The binder covered a patch of ribonuclease P protein subunit p20 where a helix lies beside beta strands, a surface that mixes nonpolar side chains with polar groups and exposed backbone. Every structure, gain, loss and tie described here was computed, not measured.

The target sequence: MTEQRNPGMSSIPQTAPRRNDVYVNMKTDFRAQLARCQKLLEGGGHREICVHGLGLAINRAINIALQLQASSQGALQLAANTSTVELVDDLEPEDPDEAGEPMTRTRNNSAIHIKVFYPDPQ

The starting minibinder, 77 residues long: RRRRRRFILFLLRYPPKVFKDQLSGASESTLNLYRHLVDYFKRRAEDDDDDDDEEEAEELAQAVINFSKLFAAILSQ

Here is the predicted structure of the unmutated complex.
Amino acid sequence: MTEQRNPGMSSIPQTAPRRNDVYVNMKTDFRAQLARCQKLLEGGGHREICVHGLGLAINRAINIALQLQASSQGALQLAANTSTVELVDDLEPEDPDEAGEPMTRTRNNSAIHIKVFYPDPQ
Amino acid sequence: RRRRRRFILFLLRYPPKVFKDQLSGASESTLNLYRHLVDYFKRRAEDDDDDDDEEEAEELAQAVINFSKLFAAILSQ
């Protein structure tokens, strides 16, 4: 029987980002995001990272992954999957005293998740 | 403007022949990834058909090229 003794830690997995998860955005300089990925793989001891791009950032995530593989001269491999993120917008009525249910709108956005990794030696 | 949109949709519908041959042997997960991204970029290209910013149309064309490169890389591993 194994007992956990770390108060404040849950045995249930959390959705917190890992250090090797890179979430791409369009605000940060492209070269800075690329350099961060390179540092994780070369200096950070990680055999893999996962690059995530939502919506408009999908192309940037693809571009980063391709440049990482190219700069490694093909040593890094790529694996990818996609997901759909459901977004629910709460729409406010124009008149706050107006009777009725709150309006909501559901929309979908696409995301890509690209694993960039050194394959196991054969 | 309309010619650029038609070009993007053409690239999505008619990928290079070598790429099609590689897809025929791909895993189901790789095919699902391909289909999802094709649908995503098709929707973006159709949303840009209202004479939007010329810079957006160029960015979308480059994105489709990068999408094709990603799949070529995955399929060649």
């Amino acid at each position: 029987m194994t007992e956990q003794r770390n108060p404040g830690m849950s045995s249930i997995p959390q959705t917190a980002p890992r250090r090797n998860d890179v979430y791409v955005n369009m605000k940060t300089d492209f070269r800075a995001q690329l350099a961060r990925c390179q540092k994780l793989l070369e200096g950070g001891g990680h055999r893999e990272i996962c690059v995530h791009g939502l919506g408009l950032a999908i192309n940037r995530a693809i571009n980063i992954a391709l440049q990482l593989q190219a700069s490694s001269q093909g040593a890094l491999q790529l694996a990818a999957n996609t997901s759909t993120v459901e977004l629910v917008d709460d729409l406010e009525p124009e008149d706050p005293d107006e009777a009725g249910e709150p309006m909501t709108r559901t929309r979908n956005n696409s995301a890509i998740h690209i694993k960039v990794f050194y394959p196991d030696p054969q | 403007r309309r010619r650029r949109r038609r070009f993007i949709l053409f690239l999505l519908r008619y990928p290079p022949k070598v790429f099609k041959d590689q897809l025929s042997g791909a895993s189901e997960s790789t095919l699902n990834l391909y289909r999802h991204l094709v649908d995503y970029f098709k929707r973006r290209a159709e949303d840009d058909d209202d004479d939007d910013d010329e810079e957006e149309a160029e960015e979308l064309a480059q994105a489709v090229i990068n999408f094709s490169k990603l799949f070529a890389a995955i399929l060649s591993q």

The binder's third helix lay mainly along the target's strand around T82, while its fourth reached the target's helix at N59, I62 and L66, and the strand at L78. Each round changed the working design, the best one so far.

## Round 1: A61L/A73L

Both alanines sat in the binder's fourth helix. A61 had no steady contact, and A73 only grazed the target's L66, Q69 and L78. The A61L/A73L variant was predicted to be the stronger binder and became the working design.

L73 packed against the target's Q69 and L78, while L61 made no lasting contact. The longer side chain at 73 probably filled space that alanine left open, though the two changes were not tested separately.

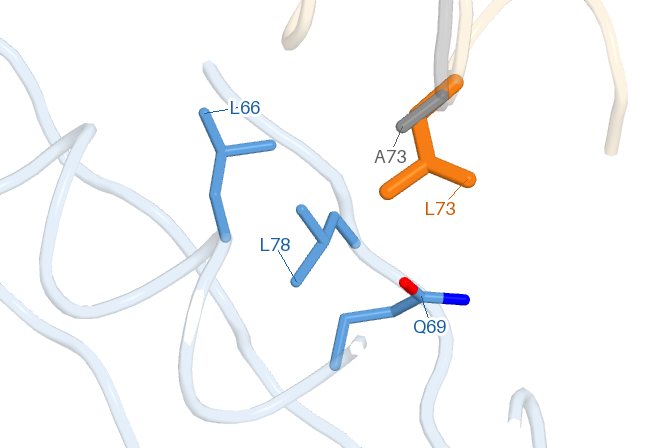
A73L beside the target's L66, Q69 and L78, with the old side chain gray, the new one orange and target residues blue. Dashes in these pictures mark polar contacts in a single prediction; only those that persist from model to model count as bonds in the text.

## Round 2: A57M/A63D

In the same helix, A57 had no steady contact and A63 rested against the target's N59. Grafting on A57M/A63D loosened the predicted grip, so the pair was dropped.

D63 gained a hydrogen bond to N59, and M57 found no partner. The binder's L33 picked up the target's I112, but its H36, L37 and Y40 each lost some packing. The new bond may not have repaid the cost of placing a charge at the interface.

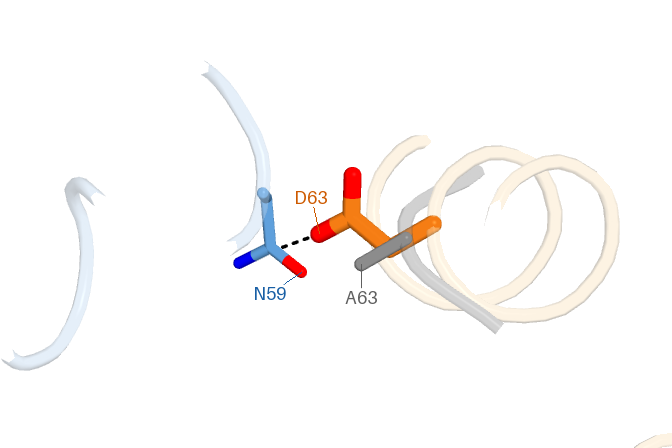
A63D beside the target's N59.

## Round 3: H36Y/Q77D

The binder's H36, in the third helix, hydrogen-bonded to the target's T82, T84 and S110. Its terminal Q77 touched the target's own Q77 and bonded to the backbone of L78. H36Y/Q77D was a large downgrade to predicted binding and was discarded.

The variant could not be placed reliably on the target. Tyrosine may have been too bulky for histidine's polar niche, or aspartate too short to replace glutamine.

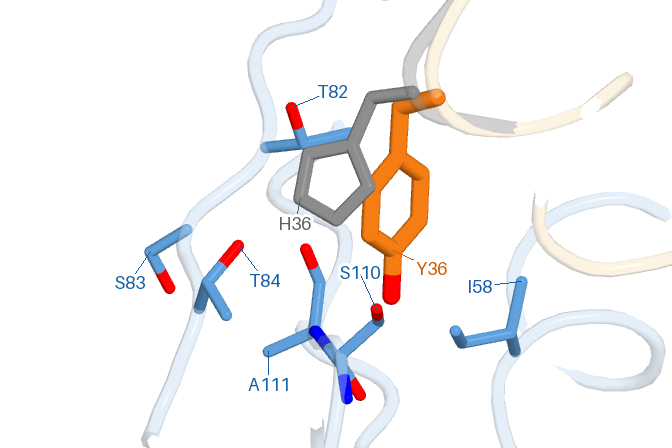
H36Y, laid onto the earlier pose, near the target's T82, T84 and S110.

## Round 4: Q62H/K69T

In the binder's fourth helix, Q62 brushed the target's N59 and K69 lay against its L66. Q62H/K69T was predicted to give a poorer binder and was not kept.

H62 and T69 kept the same partners, so the contacts did not explain the loss. Threonine's weaker preference for helices was one possible contributor.

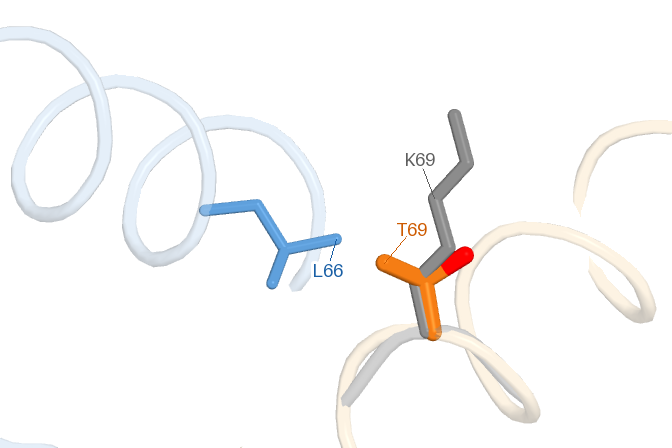
K69T beside the target's L66.

## Round 5: Y40V/R44N

In the binder's third helix, Y40 packed against the target's G55, I58 and S110 and hydrogen-bonded to the G55 backbone. R44 skimmed the target's L56. The Y40V/R44N variant was the weaker binder in the prediction and was set aside.

V40 still reached I58 and S110 but lost G55, and N44 still skimmed L56. The binder's L37 gained the target's I112. Losing tyrosine's reach and hydroxyl group plausibly outweighed that gain.

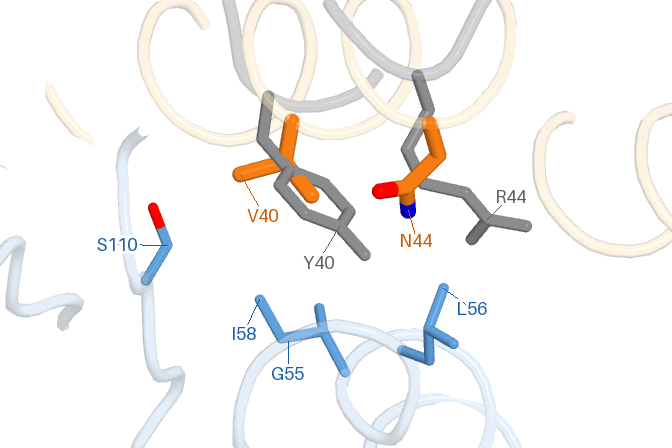
Y40V and R44N near the target's G55, L56, I58 and S110.

## Round 6: H36Y/L70P

The binder's H36 was bonded to the target's T82, T84 and S110, and L70, in the fourth helix, packed against the target's I62. Adding H36Y/L70P greatly loosened the modelled grip, and the working design stayed as it was.

No dependable pose emerged. Proline lacks the backbone hydrogen a helix needs and probably distorted this one, although H36Y had now appeared in two large losses.

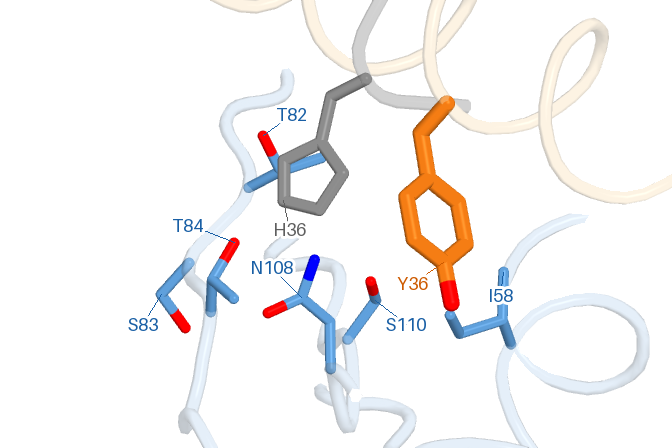
H36Y, laid onto the earlier pose, near the target's T82, S83, T84 and S110.

## Round 7: R1S/L37T/L70I

The binder's first residue, R1, had no steady contact. L37, in the third helix, leaned on the target's T82, and L70 on its I62. R1S/L37T/L70I was a predicted upgrade to binding, and all three were carried forward.

The binder shifted on the target. I70 packed against both I62 and L66, T37 just brushed N59, and S1 stayed uninvolved. The binder's S29 gained hydrogen bonds to the side chain and backbone of the target's T82, while H36 lost its bond there and L33 left the target's A80 and N81. The new seating may have mattered more than any single side chain.

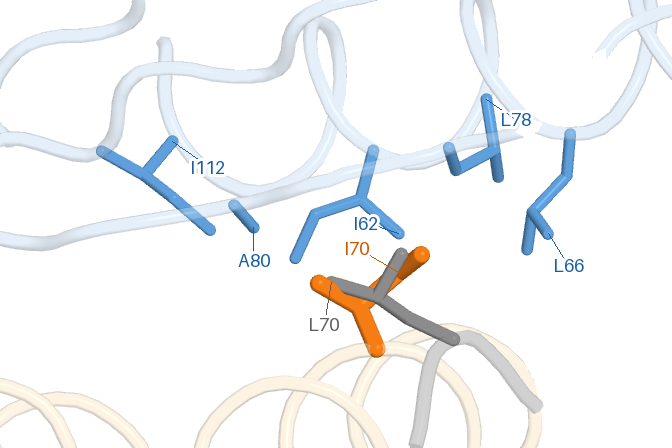
L70I among the target's I62, L66, L78, A80 and I112.

## Round 8: L33W/H36N/I70S

The binder's L33, in the third helix, now packed against the target's I58, T82 and S110. H36 bonded to S110, and I70 covered I62 and L66. L33W/H36N/I70S was predicted to leave a far poorer binder and was rejected.

Its position on the target was uncertain. Tryptophan could have crowded the strands, and serine would have given up nonpolar packing, but neither could be separated from H36N.

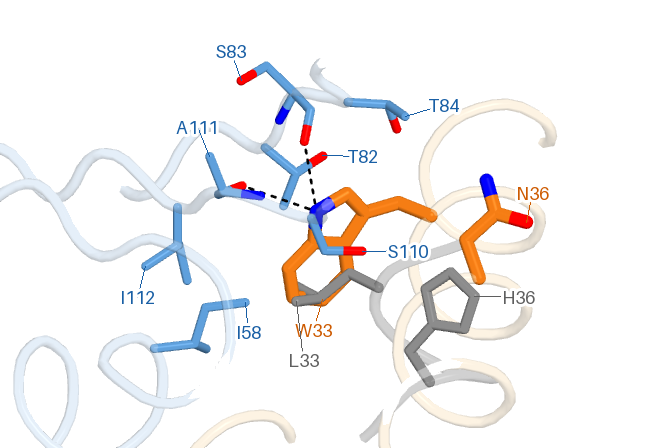
L33W and H36N near the target's I58, T82, S110 and I112.

## Round 9: F7L/F71I

Neither F7, in the binder's first helix, nor F71, in its fourth, touched the target steadily. The F7L/F71I variant was computed to bind more strongly and became the working design.

The replacements made no steady contact either, and the binder's H36 even lost its bond to the target's S110. The contacts offered no reason for the gain, though altered packing within the binder was a possibility.

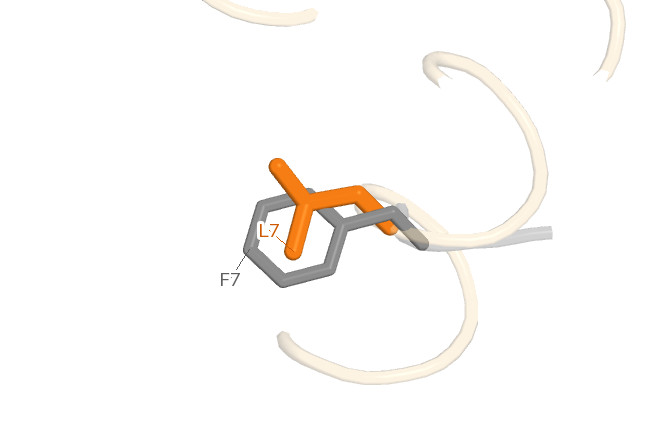
F7L, with no target residue close enough to be drawn.

## Round 10: I70V/L73F/I74V

Along the binder's fourth helix, I70 met the target's I62 and L66, L73 met L78, and I74 met A80. Introducing I70V/L73F/I74V sharply weakened the expected grip, so none was retained.

Each replacement kept the same partners, leaving the cause unclear. Shorter valines and a rigid aromatic ring may have fitted this nonpolar surface less snugly.

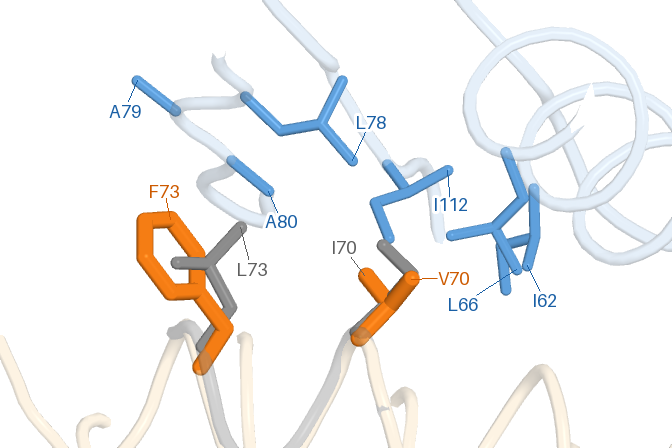
I70V and L73F near the target's I62, L66, L78 and A80.

## Round 11: T37P/I74L

The binder's T37 made only glancing contact with the target's N59, while I74 sat against its A80. T37P/I74L amounted to a large predicted downgrade and went no further.

The model found no convincing placement. A proline disrupting the third helix was the likelier cause, but leucine's different branching at 74 could also have mattered.

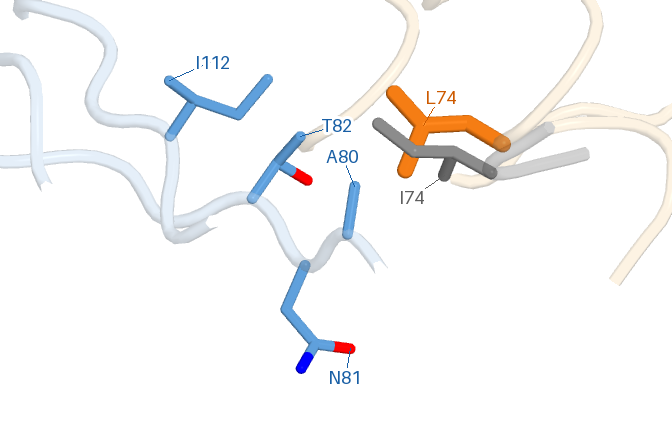
I74L near the target's A80, N81, T82 and I112.

## Round 12: S27Q/K69L

The binder's S27, in a loop before the third helix, lightly touched the target's T82, and K69 by now only brushed its L66. S27Q/K69L was predicted to make a much poorer binder and was dropped.

No reliable pose was found, which such faint contacts did not explain. Both replacements of K69 removed a positive charge and accompanied losses, but each came with another change.

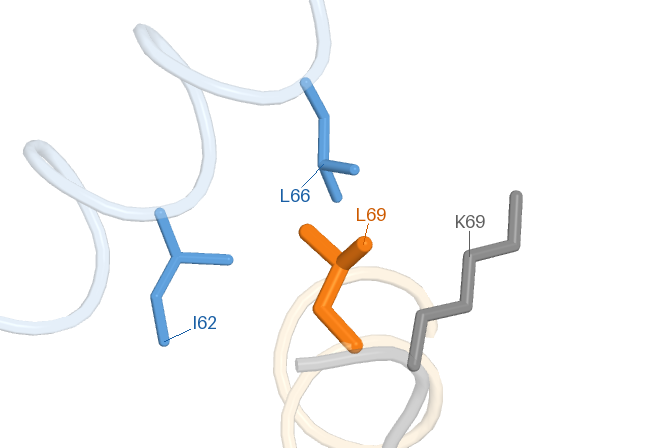
K69L, laid onto the earlier pose, beside the target's I62 and L66.

## Round 13: N32D/T37N

In the binder's third helix, N32 grazed the target's T84 and S110, and T37 grazed its N59. The N32D/T37N variant was predicted to bind about as well as the working design, which stayed in place.

D32 remained marginal, while N37 formed a hydrogen bond to N59. Such a bond may simply have replaced one to water, bringing little net benefit.

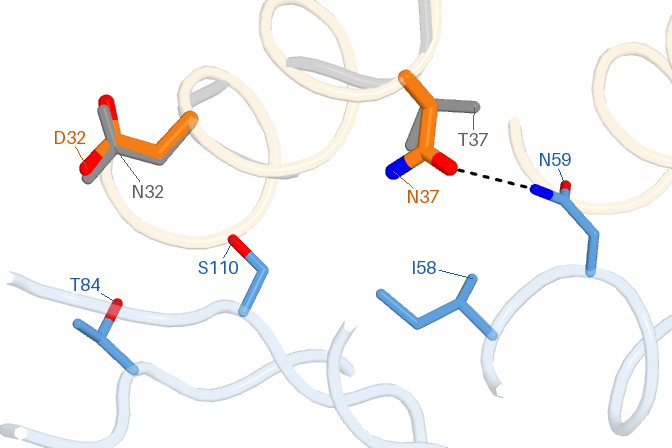
T37N and N32D near the target's N59, T84 and S110.

## Round 14: P16E/V38T/F41M

The binder's P16, in a loop, and V38, in the third helix, had no steady contacts. F41, in that same helix, packed against the target's N59. Grafting on P16E/V38T/F41M loosened the computed grip, and the set was discarded.

M41 scarcely reached N59, and E16 and T38 found no partners, although the binder's Y40 gained the target's L56. Phenylalanine's flat ring probably covered N59 better, but the other changes might also have unsettled the fold.

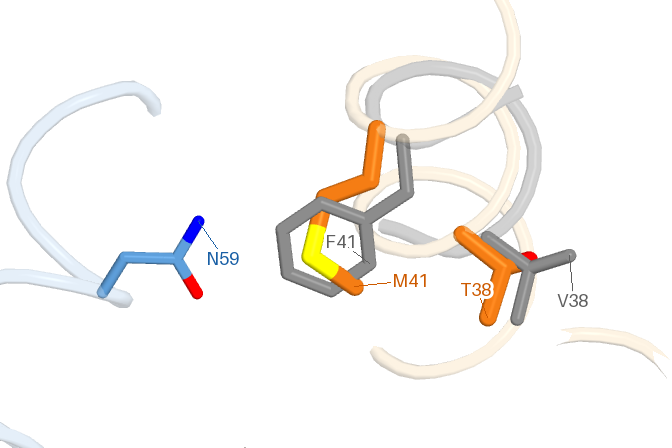
F41M and V38T near the target's N59.

## Round 15: T30Y/F67V

The binder's T30, early in the third helix, hydrogen-bonded to the target's T82 through both side chain and backbone. F67, in the fourth, brushed the target's N59 and I62. T30Y/F67V was a major downgrade to predicted binding and was not kept.

Y30 had no steady contact, and V67 brushed only I62. The binder's S29 lost its bond to the T82 backbone and its packing on S83, and L33 also left T82, though Y40 gained the target's L56. Tyrosine likely could not fit where threonine had, loosening the contacts around it.

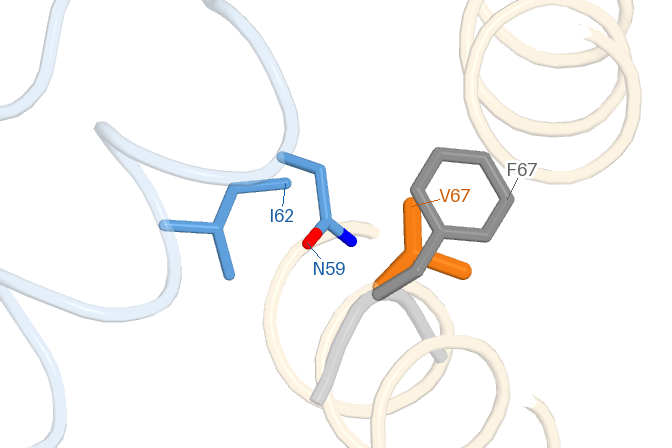
F67V near the target's N59 and I62.

## Round 16: S29D/L33A/L73Q

The binder's S29 hydrogen-bonded to the target's T82, L33 nestled among its I58, T82, S110 and I112, and L73 packed against its L78. S29D/L33A/L73Q was expected to leave a far poorer binder and was rejected.

The variant had no trustworthy pose. A new charge by the strand, a cavity at 33 and a polar group against L78 could each have contributed.

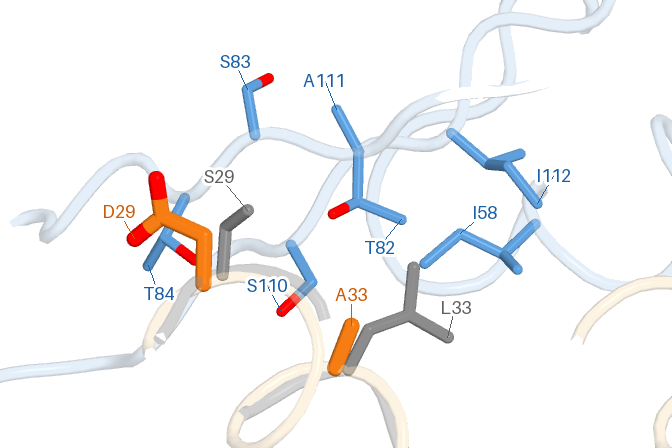
L33A and S29D, laid onto the earlier pose, near the target's I58, T82, S110 and I112.

## What the target wants

The best design came from round 9 and carried R1S/F7L/L37T/A61L/L70I/F71I/A73L. It was predicted to bind far better than the start, with a confidently modelled interface.

Its sequence: SRRRRRLILFLLRYPPKVFKDQLSGASESTLNLYRHTVDYFKRRAEDDDDDDDEEEAEELLQAVINFSKIIALILSQ

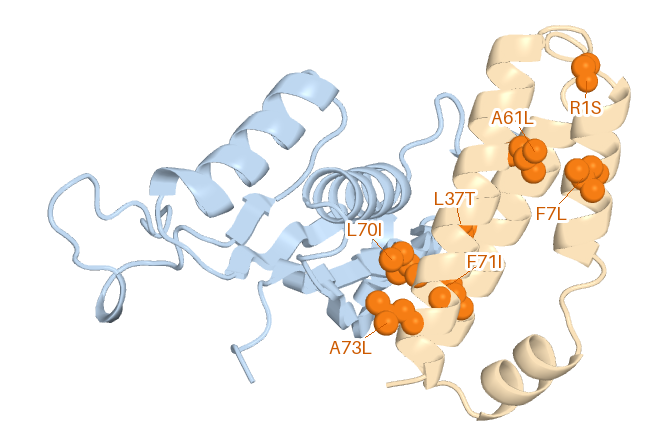
The final complex, with the target pale blue, the binder pale orange and side chains that differ from the start as orange spheres.

The predictions favored small hydroxyl side chains at binder positions 29 and 30, bonded to the target's T82, and a leucine at 33 against its I58 and I112. They also favored an aliphatic stripe of I70, L73 and I74 over the target's I62, L66, L78 and A80. The binder's F41 covered the target's N59, while its N66 and Q77 bonded to the target's N63 and A80 backbone. Position 37 accepted threonine or asparagine.

Since changes always came in groups, the cautions remain inferences. The predictions argued against prolines in the contacting helices, bulky aromatics at binder positions 30, 33 and 36, shrinking Y40 or replacing K69, and smaller or polar residues at the nonpolar contacts. An added hydrogen bond to the target's N59 was not enough to improve predicted binding in either round that gained one.